# A Nanobody Against a DUF4440 Domain-Containing Protein

The target was a DUF4440 domain-containing protein from Xanthomonadales; the sequence below may be one domain of a longer chain. DUF stands for "domain of unknown function".

Target sequence: MTTRAEILELERAFWQAMVDQQPTKAAALLPEKASMVSMYGVHHFSPAEYVAMAEQGTARVTGFSFSDEEVFFPIDDVAILTYKVRQNFEVDGKPQEMICFDSTTWAKRDGKWLAAAHTETPAQQGKPA

The binder was a nanobody, a single antibody domain that contacts its target mainly through three loops, CDR1, CDR2 and CDR3. Its residues are numbered sequentially along the chain, not by an antibody scheme.

Starting nanobody: EVQLVESGGGLVQPGGSLRLSCAASGSDFVAFKVAWYRQAPGKGRELVAGIDPWGFIEYADSVKGRFTISRDNAKNTLYLQMNSLRPEDTAVYYCAFLVRDLDTGLETEYWGQGTLVTVSS

Every structure and every binding effect described here was computed; nothing was measured in a laboratory.

The modelled site was mostly a strand surface with a helix and a loop at its edge. Target Met36, His43, Phe45, Ala59, Arg60, Val61, Phe89, Val91 and Lys94 lay in strands, Met53 and Gln56 in a helix, and Tyr40 and Thr58 in loops. The site was therefore largely nonpolar and aromatic, with some positive charge. In the starting nanobody, CDR2 did most of the work. Trp54 lay against Tyr40, Ala59, Arg60, Val61 and Phe89 of the target, and Phe56 against Met36, His43, Phe45 and Met53. From CDR1, Val30 and Phe32 reached target Val91.

Each variant below was compared with the baseline, meaning the best design up to that point.

Variant 1. Pro53Met + Glu58Thr in CDR2 and Thr108Tyr in CDR3 together gave a large predicted gain, and all three became part of the baseline. Binder Pro53 had packed against target Tyr40 while its backbone hydrogen-bonded with the backbone of target Thr58 and Ala59. Met53 kept all of this and added target Ala59 and Phe89 to its packing. Position 58 stayed marginal, with Glu58 near target Tyr40 and His43 and Thr58 near His43 only. Position 108 had no steady contact before or after. The longer, nonpolar methionine probably suited this greasy surface, though the three mutations were not separated.

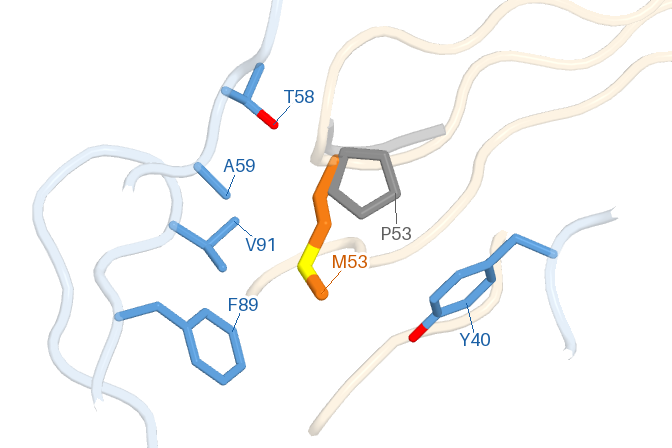
Pro53Met beside target residues Tyr40, Thr58, Ala59, Phe89 and Val91, with the old side chain in gray, the new one in orange and the target's residues in blue. Each close-up shows one of several predicted models, with close polar atoms joined by dashes; some don't hold up in repeat predictions, and the text doesn't count them.

Variant 2. Gly55Asp + Thr58Val in CDR2 and Leu102Phe in CDR3 brought a large predicted loss, so the baseline was unchanged. In that baseline, Gly55 ran close to target Met53, Gln56 and Gly57, Thr58 sat at the edge of His43, and Leu102 packed against target Lys94. The variant could not be placed reliably on the target, so its new contacts are unknown. The old contacts do not show which mutation was responsible.

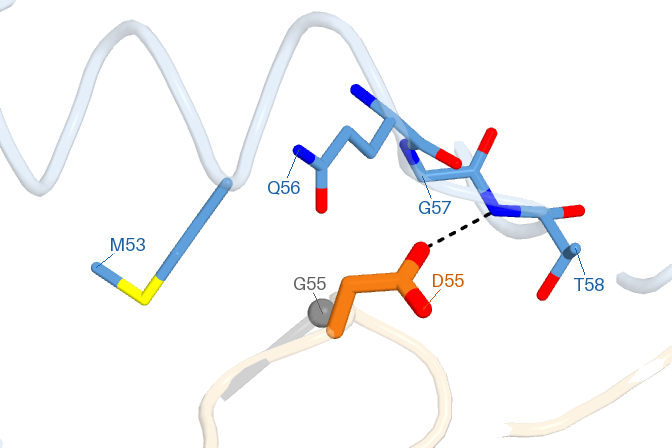
Gly55Asp beside target residues Met53, Gln56, Gly57 and Thr58.

Variant 3. Lys33Gly in CDR1, Phe56Ile in CDR2 and Arg100Glu in CDR3 were combined, with a large predicted loss; none was kept. The side chain of Lys33 had hydrogen-bonded to the backbone of target Tyr40 and packed against that residue. Phe56 had filled the space between target Met36, His43, Phe45 and Met53, and Arg100 had hydrogen-bonded to target Gln96. No trustworthy placement was predicted for the variant. Glycine has no side chain with which to replace the lysine's contacts, which may have contributed, but the three effects cannot be divided.

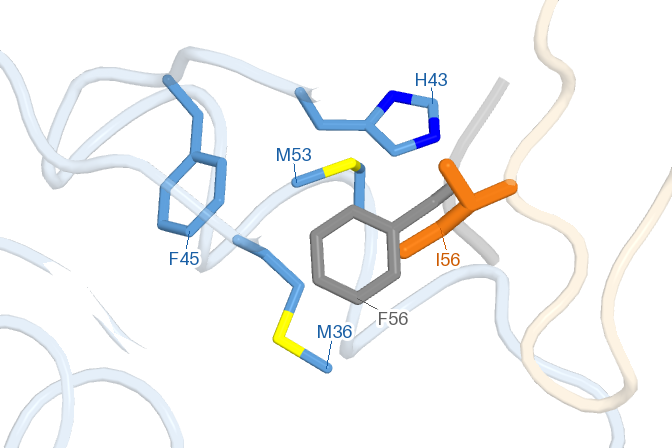
Phe56Ile beside target residues Met36, His43, Phe45 and Met53.

Variant 4. Met53Phe + Thr58Glu in CDR2 and Leu106Ile in CDR3 were tested against the same baseline, and the result was again a large predicted loss. Binder Met53 had packed on target Tyr40, Ala59 and Phe89, with its backbone bonded to that of Thr58 and Ala59. Thr58 of the binder had only skirted His43, and Leu106 had no steady contact. The model gave no dependable position for the variant. Phenylalanine is also nonpolar, so greasiness alone does not account for the result; its bulkier ring may have fitted less well than methionine's slim chain.

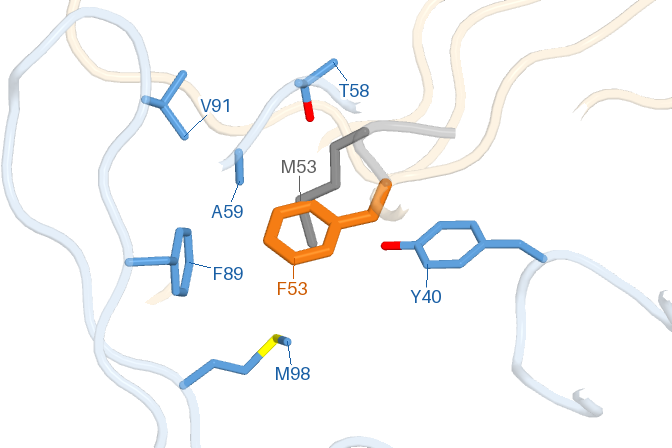
Met53Phe beside target residues Tyr40, Thr58, Ala59, Phe89, Val91 and Met98.

Variant 5. Glu107Asp, a single mutation in CDR3, gave a plain predicted gain and was carried forward. Glu107 had made no steady contact, whereas Asp107 came just within reach of target Lys127. Elsewhere, Phe32 now also packed on target Met98, and the side chain of Arg100 hydrogen-bonded to the backbone of Glu97. Both acids carry the same negative charge, so charge alone does not explain the difference. The shorter side chain may have let the loop settle differently.

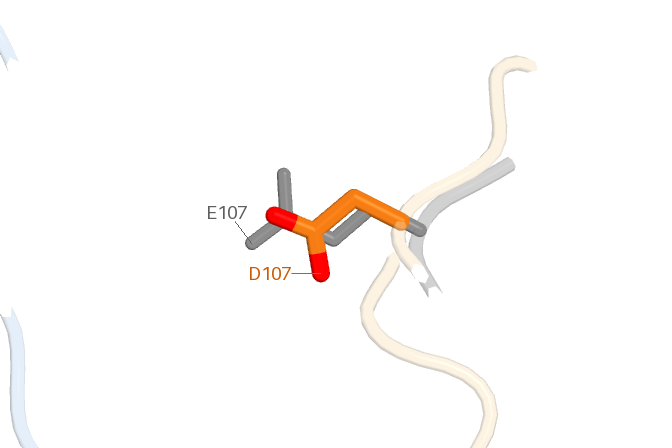
Glu107Asp, with no target residue close enough to be drawn.

Variant 6. Trp54Val + Gly55Gln in CDR2 and Leu102Asp in CDR3 produced a large predicted loss, leaving the baseline as it was. Trp54 had covered target Ala59, Arg60, Val61 and Phe89. The backbone of Gly55 had hydrogen-bonded to target Gln56, and Leu102 had packed on Lys94. The variant had no reliable predicted placement. Valine is far smaller than tryptophan and could not cover the same surface, a likely part of the loss, though the other two mutations may have shared in it.

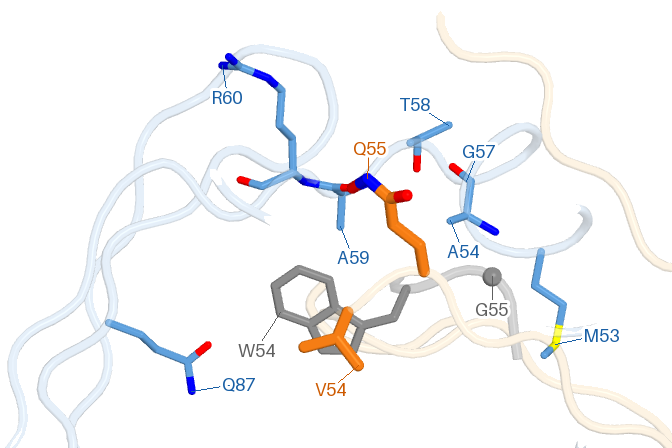
Trp54Val and Gly55Gln beside target residues Met53, Ala54, Gly57, Thr58, Ala59, Arg60 and Gln87.

Variant 7. Gly55Glu + Ile57Trp in CDR2 and Leu106Phe in CDR3 led to a plain predicted loss and were not kept. Glu55 packed on target Gln56 and Gly57, but the backbone hydrogen bond from Gly55 to Gln56 was gone. Ile57 had brushed His43 and Gln56; Trp57, despite its size, brushed only His43. Phe106 still packed on target Lys127, as Leu106 had. Binder Met53 gained packing on Val91, and Leu98 on target Met39. More packing thus accompanied a poorer prediction, and the contacts do not fully explain why.

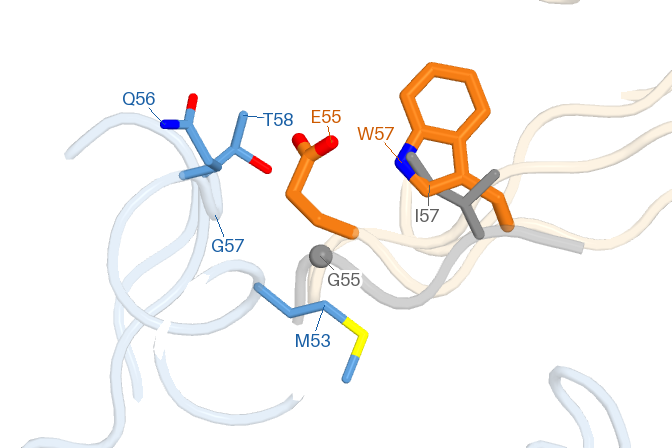
Gly55Glu and Ile57Trp beside target residues Met53, Gln56, Gly57 and Thr58.

Variant 8. Phe32Ile in CDR1 and Phe56Leu + Thr58Glu in CDR2 resulted in a large predicted loss. Phe32 had packed on target Tyr40, Phe89, Val91 and Met98, and Ile32 held none of them steadily. Leu56 kept His43 and Met53 but lost Met36 and Phe45. Glu58 gave up the hydrogen bond that Thr58 had made to His43. A new salt bridge between binder Asp28 and target Lys94 did not offset this. The smaller, non-aromatic side chains probably covered the site less well, but their shares are unknown.

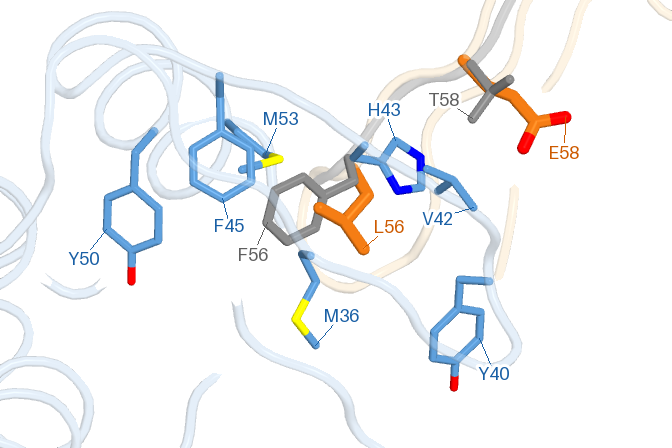
Phe56Leu and Thr58Glu beside target residues Met36, Tyr40, Val42, His43, Phe45, Tyr50 and Met53.

Variant 9. Phe32Leu, alone in CDR1, gave a plain predicted loss, and Phe32 was retained. Leu32 still packed on target Tyr40 but no longer on Phe89, Val91 or Met98. Val30 also lost its packing on Gln96, and the backbone of binder Met53 lost a hydrogen bond to target Thr58. As the only mutation, it ties the loss to this position: leucine is nonpolar too, but it lacks the broad aromatic ring that apparently bridged these residues.

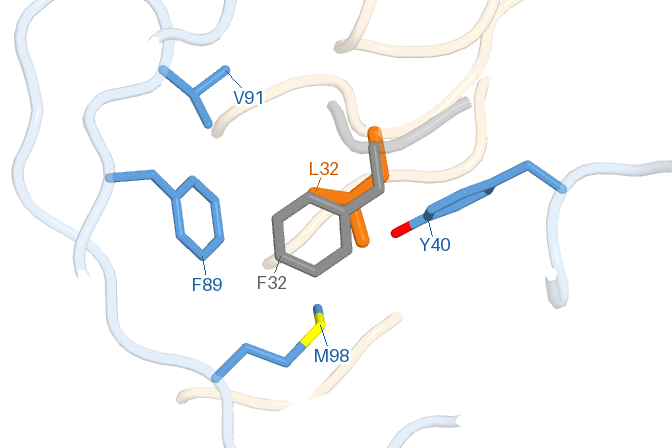
Phe32Leu beside target residues Tyr40, Phe89, Val91 and Met98.

Variant 10. Phe32Leu + Val34Lys in CDR1 and Thr58Asn in CDR2 also gave a plain predicted loss, and the baseline stood. Leu32 was left with only slight contact to target Tyr40. Position 34 had no steady contact with either side chain, and Asn58 lost the hydrogen bond to His43. Binder Met53 gained Val91, and the side chain of Arg71 reached the backbone of Gln56, but Leu98 lost Tyr40 and Arg100 lost the backbone of Glu97. Since Phe32Leu alone was unfavorable, it may account for much of this result.

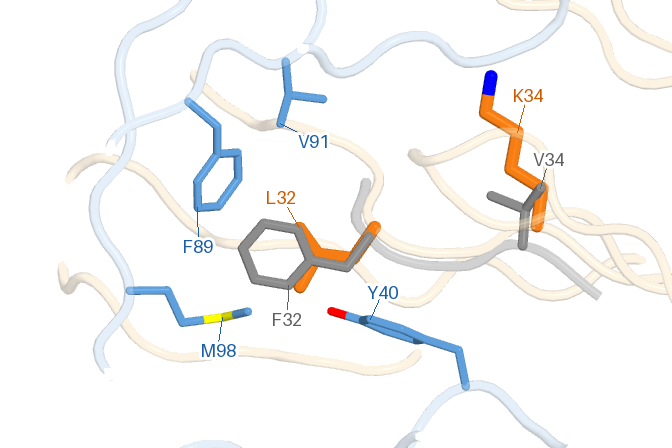
Phe32Leu and Val34Lys beside target residues Tyr40, Phe89, Val91 and Met98.

Variant 11. Ala31Lys + Lys33Tyr in CDR1 and Ile57Thr in CDR2 yielded a plain predicted gain, and all three entered the baseline. Ala31 had only grazed target Val91. Lys31 formed a salt bridge with Asp92, and its backbone hydrogen-bonded to the same residue. Tyr33 kept the packing on Tyr40 but not the hydrogen bond that Lys33 had made. The backbone of Thr57 bonded to His43. Binder Met53 exchanged Tyr40 for Val91. The pairing of opposite charges at Lys31 and Asp92 is a plausible contributor, not an isolated cause.

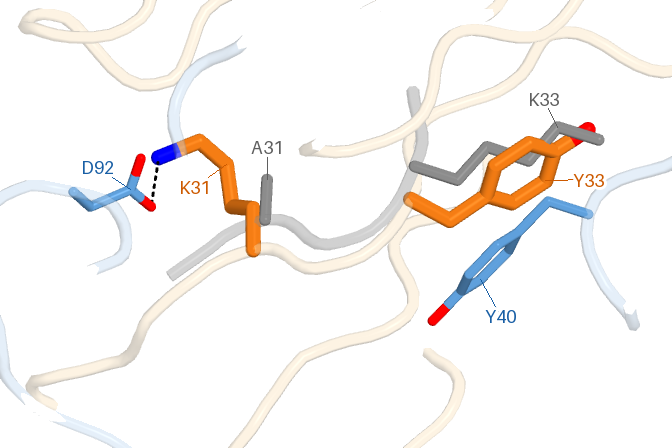
Ala31Lys and Lys33Tyr beside target residues Tyr40 and Asp92.

Variant 12. Asp52Gly + Gly55Ile + Thr57Asp, all in CDR2, caused a large predicted loss and were dropped. Asp52 had packed on target Tyr40, which Gly52 hardly reached. Ile55 packed on Met53, Gln56 and Gly57, more closely than Gly55 had, and Asp57 kept the backbone hydrogen bond to His43. Yet binder Met53 lost its backbone pairing with target Thr58, and Arg71 lost the backbone of Gln56. The added bulk at position 55 may have disturbed the loop, but the mutations were not separated.

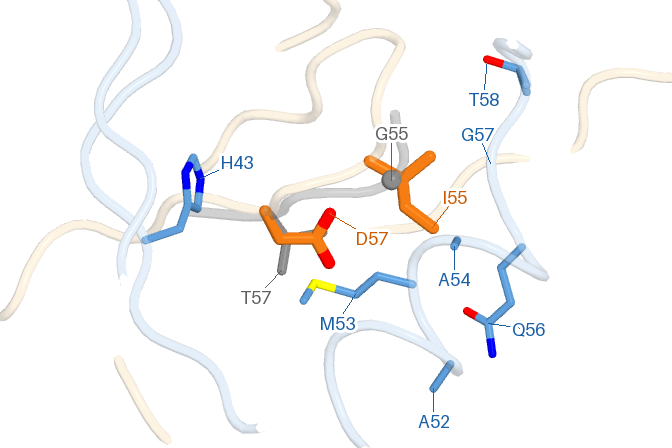
Gly55Ile and Thr57Asp beside target residues His43, Ala52, Met53, Ala54, Gln56, Gly57 and Thr58.

Variant 13. Lys31Leu, a lone CDR1 mutation, gave a plain predicted loss, so Lys31 remained. Leu31 merely skimmed target Val91, and both the salt bridge and the backbone hydrogen bond to Asp92 disappeared. Arg71 formed its own salt bridge with Asp92 but gave up its bond to the backbone of Gln56. Val30 lost Asp92, and Asn73 lost its packing on target Thr58. Leucine has no charge to offer an aspartate, which probably explains part of the preference for lysine.

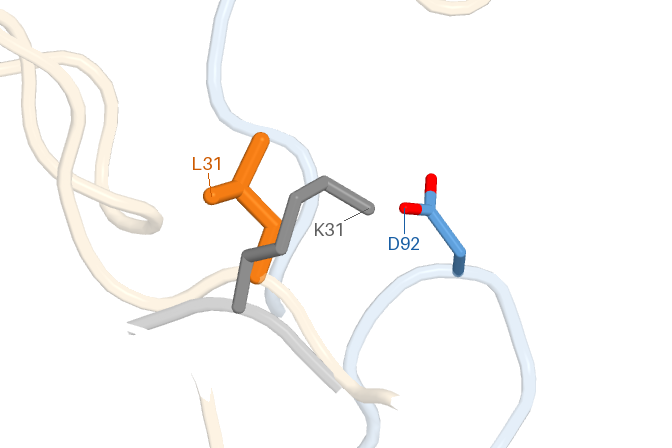
Lys31Leu beside target residue Asp92.

Variant 14. Phe56Ser in CDR2 and Leu98Val + Glu109Pro in CDR3 gave a large predicted loss, and none was adopted. Phe56 had packed on target Met36, His43, Phe45 and Met53, and Leu98 on Met39 and Tyr40. The backbone of Glu109 had paired with that of Lys127 and Ala129. The variant could not be positioned with confidence. Serine is small and polar, a poor substitute for phenylalanine among these mostly nonpolar residues, but the CDR3 mutations may have mattered as much.

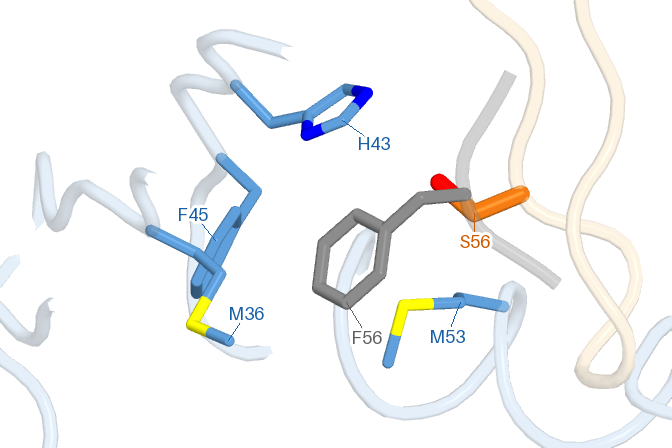
Phe56Ser, laid onto the earlier design's pose, beside target residues Met36, His43, Phe45 and Met53.

Variant 15. Asp52Trp + Phe56Gln + Thr58Gln in CDR2 ended in a large predicted loss. Trp52 kept the packing on target Tyr40 and added a side-chain hydrogen bond to its backbone. Gln56 held His43 and Met53 but lost Met36 and Phe45. Gln58 bonded to the backbone of Tyr40 instead of to His43. Phe32, though unchanged, lost Phe89 and Met98. Polar glutamine was probably a weak replacement for Phe56, and the new bonds around Tyr40 did not compensate in the prediction.

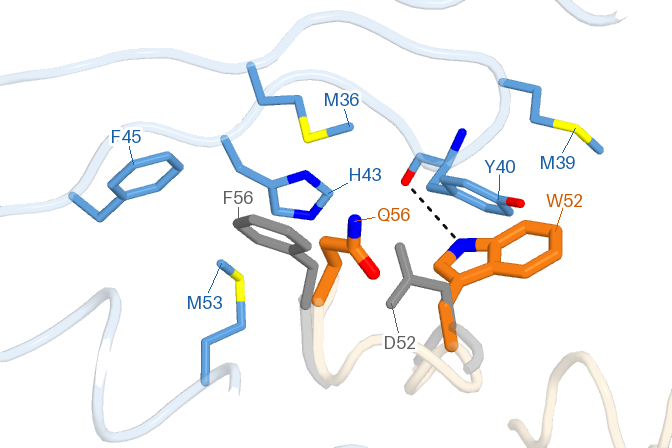
Phe56Gln and Asp52Trp beside target residues Met36, Met39, Tyr40, His43, Phe45 and Met53.

Variant 16. Lys31His in CDR1 and Asp52Val + Trp54Val in CDR2 came with a large predicted loss and were set aside. His31 stayed near target Val91 and Asp92 but lost the salt bridge and the backbone hydrogen bond. Val52 still packed on Tyr40. Val54 made only slight contact with Met53, Ala54, Gly57 and Ala59, where Trp54 had covered Ala59, Arg60, Val61 and Phe89. The much smaller side chain at position 54 was probably one source of the loss, with position 31 a possible second.

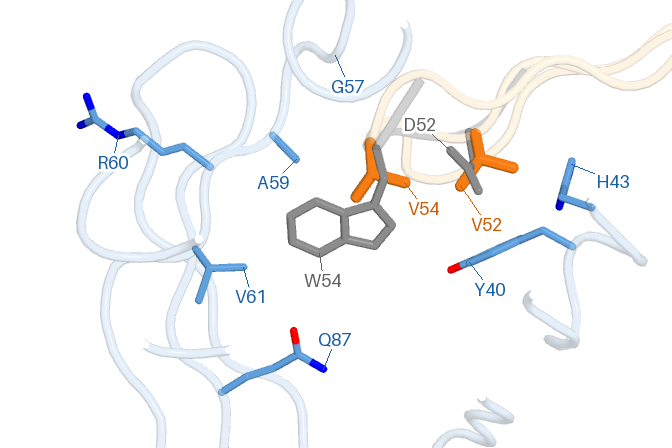
Trp54Val and Asp52Val beside target residues Tyr40, His43, Gly57, Ala59, Arg60, Val61 and Gln87.

Variant 17. Val30Ile in CDR1, Asp52Trp in CDR2 and Tyr108Trp in CDR3 gave a large predicted loss, and the baseline was kept. Ile30 preserved all of Val30's packing, on target Val91, Asp92, Lys94 and Gln96. Trp52 again added a hydrogen bond to the backbone of Tyr40. Trp108 lost the slight contacts Tyr108 had made with Gly126, Lys127 and Ala129. Phe32 lost Phe89 and Met98, and binder Thr58 lost its bond to His43. The bulk of Trp52 may have shifted its neighbors, but this remains unproven.

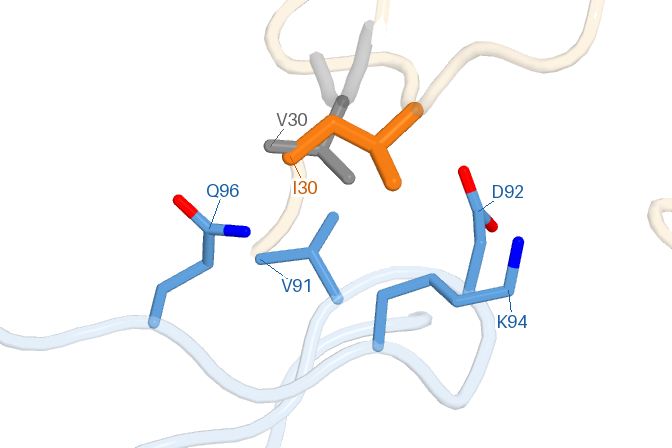
Val30Ile beside target residues Val91, Asp92, Lys94 and Gln96.

The best design overall was therefore the baseline set by variant 11. It carried Ala31Lys, Lys33Tyr, Pro53Met, Ile57Thr, Glu58Thr, Glu107Asp and Thr108Tyr, with a large predicted gain over the starting nanobody.

Final nanobody: EVQLVESGGGLVQPGGSLRLSCAASGSDFVKFYVAWYRQAPGKGRELVAGIDMWGFTTYADSVKGRFTISRDNAKNTLYLQMNSLRPEDTAVYYCAFLVRDLDTGLDYEYWGQGTLVTVSS

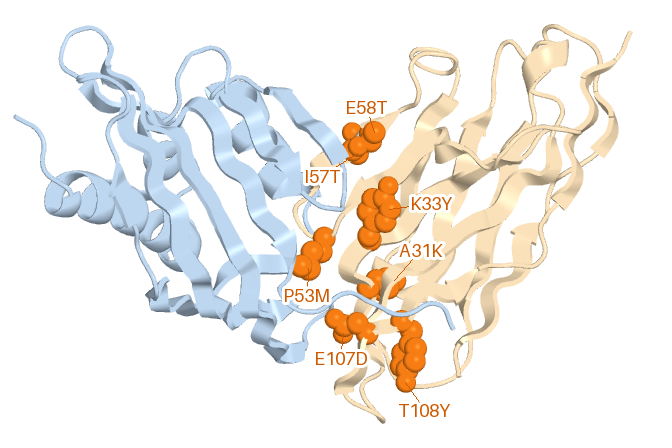
The whole final complex, with the target in pale blue, the binder in pale orange and the side chains that differ from the start as orange spheres.

What this target wants from a binder, according to the predictions, is a nonpolar, largely aromatic core with a few well-placed polar contacts around it. The clearest evidence comes from mutations made alone. At position 32 they favor phenylalanine over leucine, facing target Tyr40, Phe89 and Met98. At position 31 they favor lysine over leucine, beside Asp92. At position 107 they favor aspartate over glutamate, for reasons the contacts leave open.

Other preferences are less certain because the mutations came in groups. Position 54 appears to need tryptophan's broad surface over Ala59, Arg60, Val61 and Phe89; valine appeared there in two unfavorable variants. Position 56 appears to need phenylalanine among Met36, His43, Phe45 and Met53, since isoleucine, leucine, serine and glutamine all accompanied large predicted losses. Methionine at 53 came in with a gain, and phenylalanine there with a loss.

Glycine at 55 is best left alone on present evidence: acidic, polar and nonpolar replacements all coincided with losses. Aspartate at 52 and threonine at 58 also look worth keeping, although no replacement was tested alone once they were in the baseline. In CDR3, Leu98, Arg100, Leu102 and Glu109 contact the target and were replaced only in unfavorable groups.

The predictions thus favor keeping the aromatic core, matching Asp92 with a positive charge, and avoiding small or polar substitutes for the large CDR2 side chains. They also caution against counting contacts: several variants gained packing or hydrogen bonds and were still predicted to bind less well.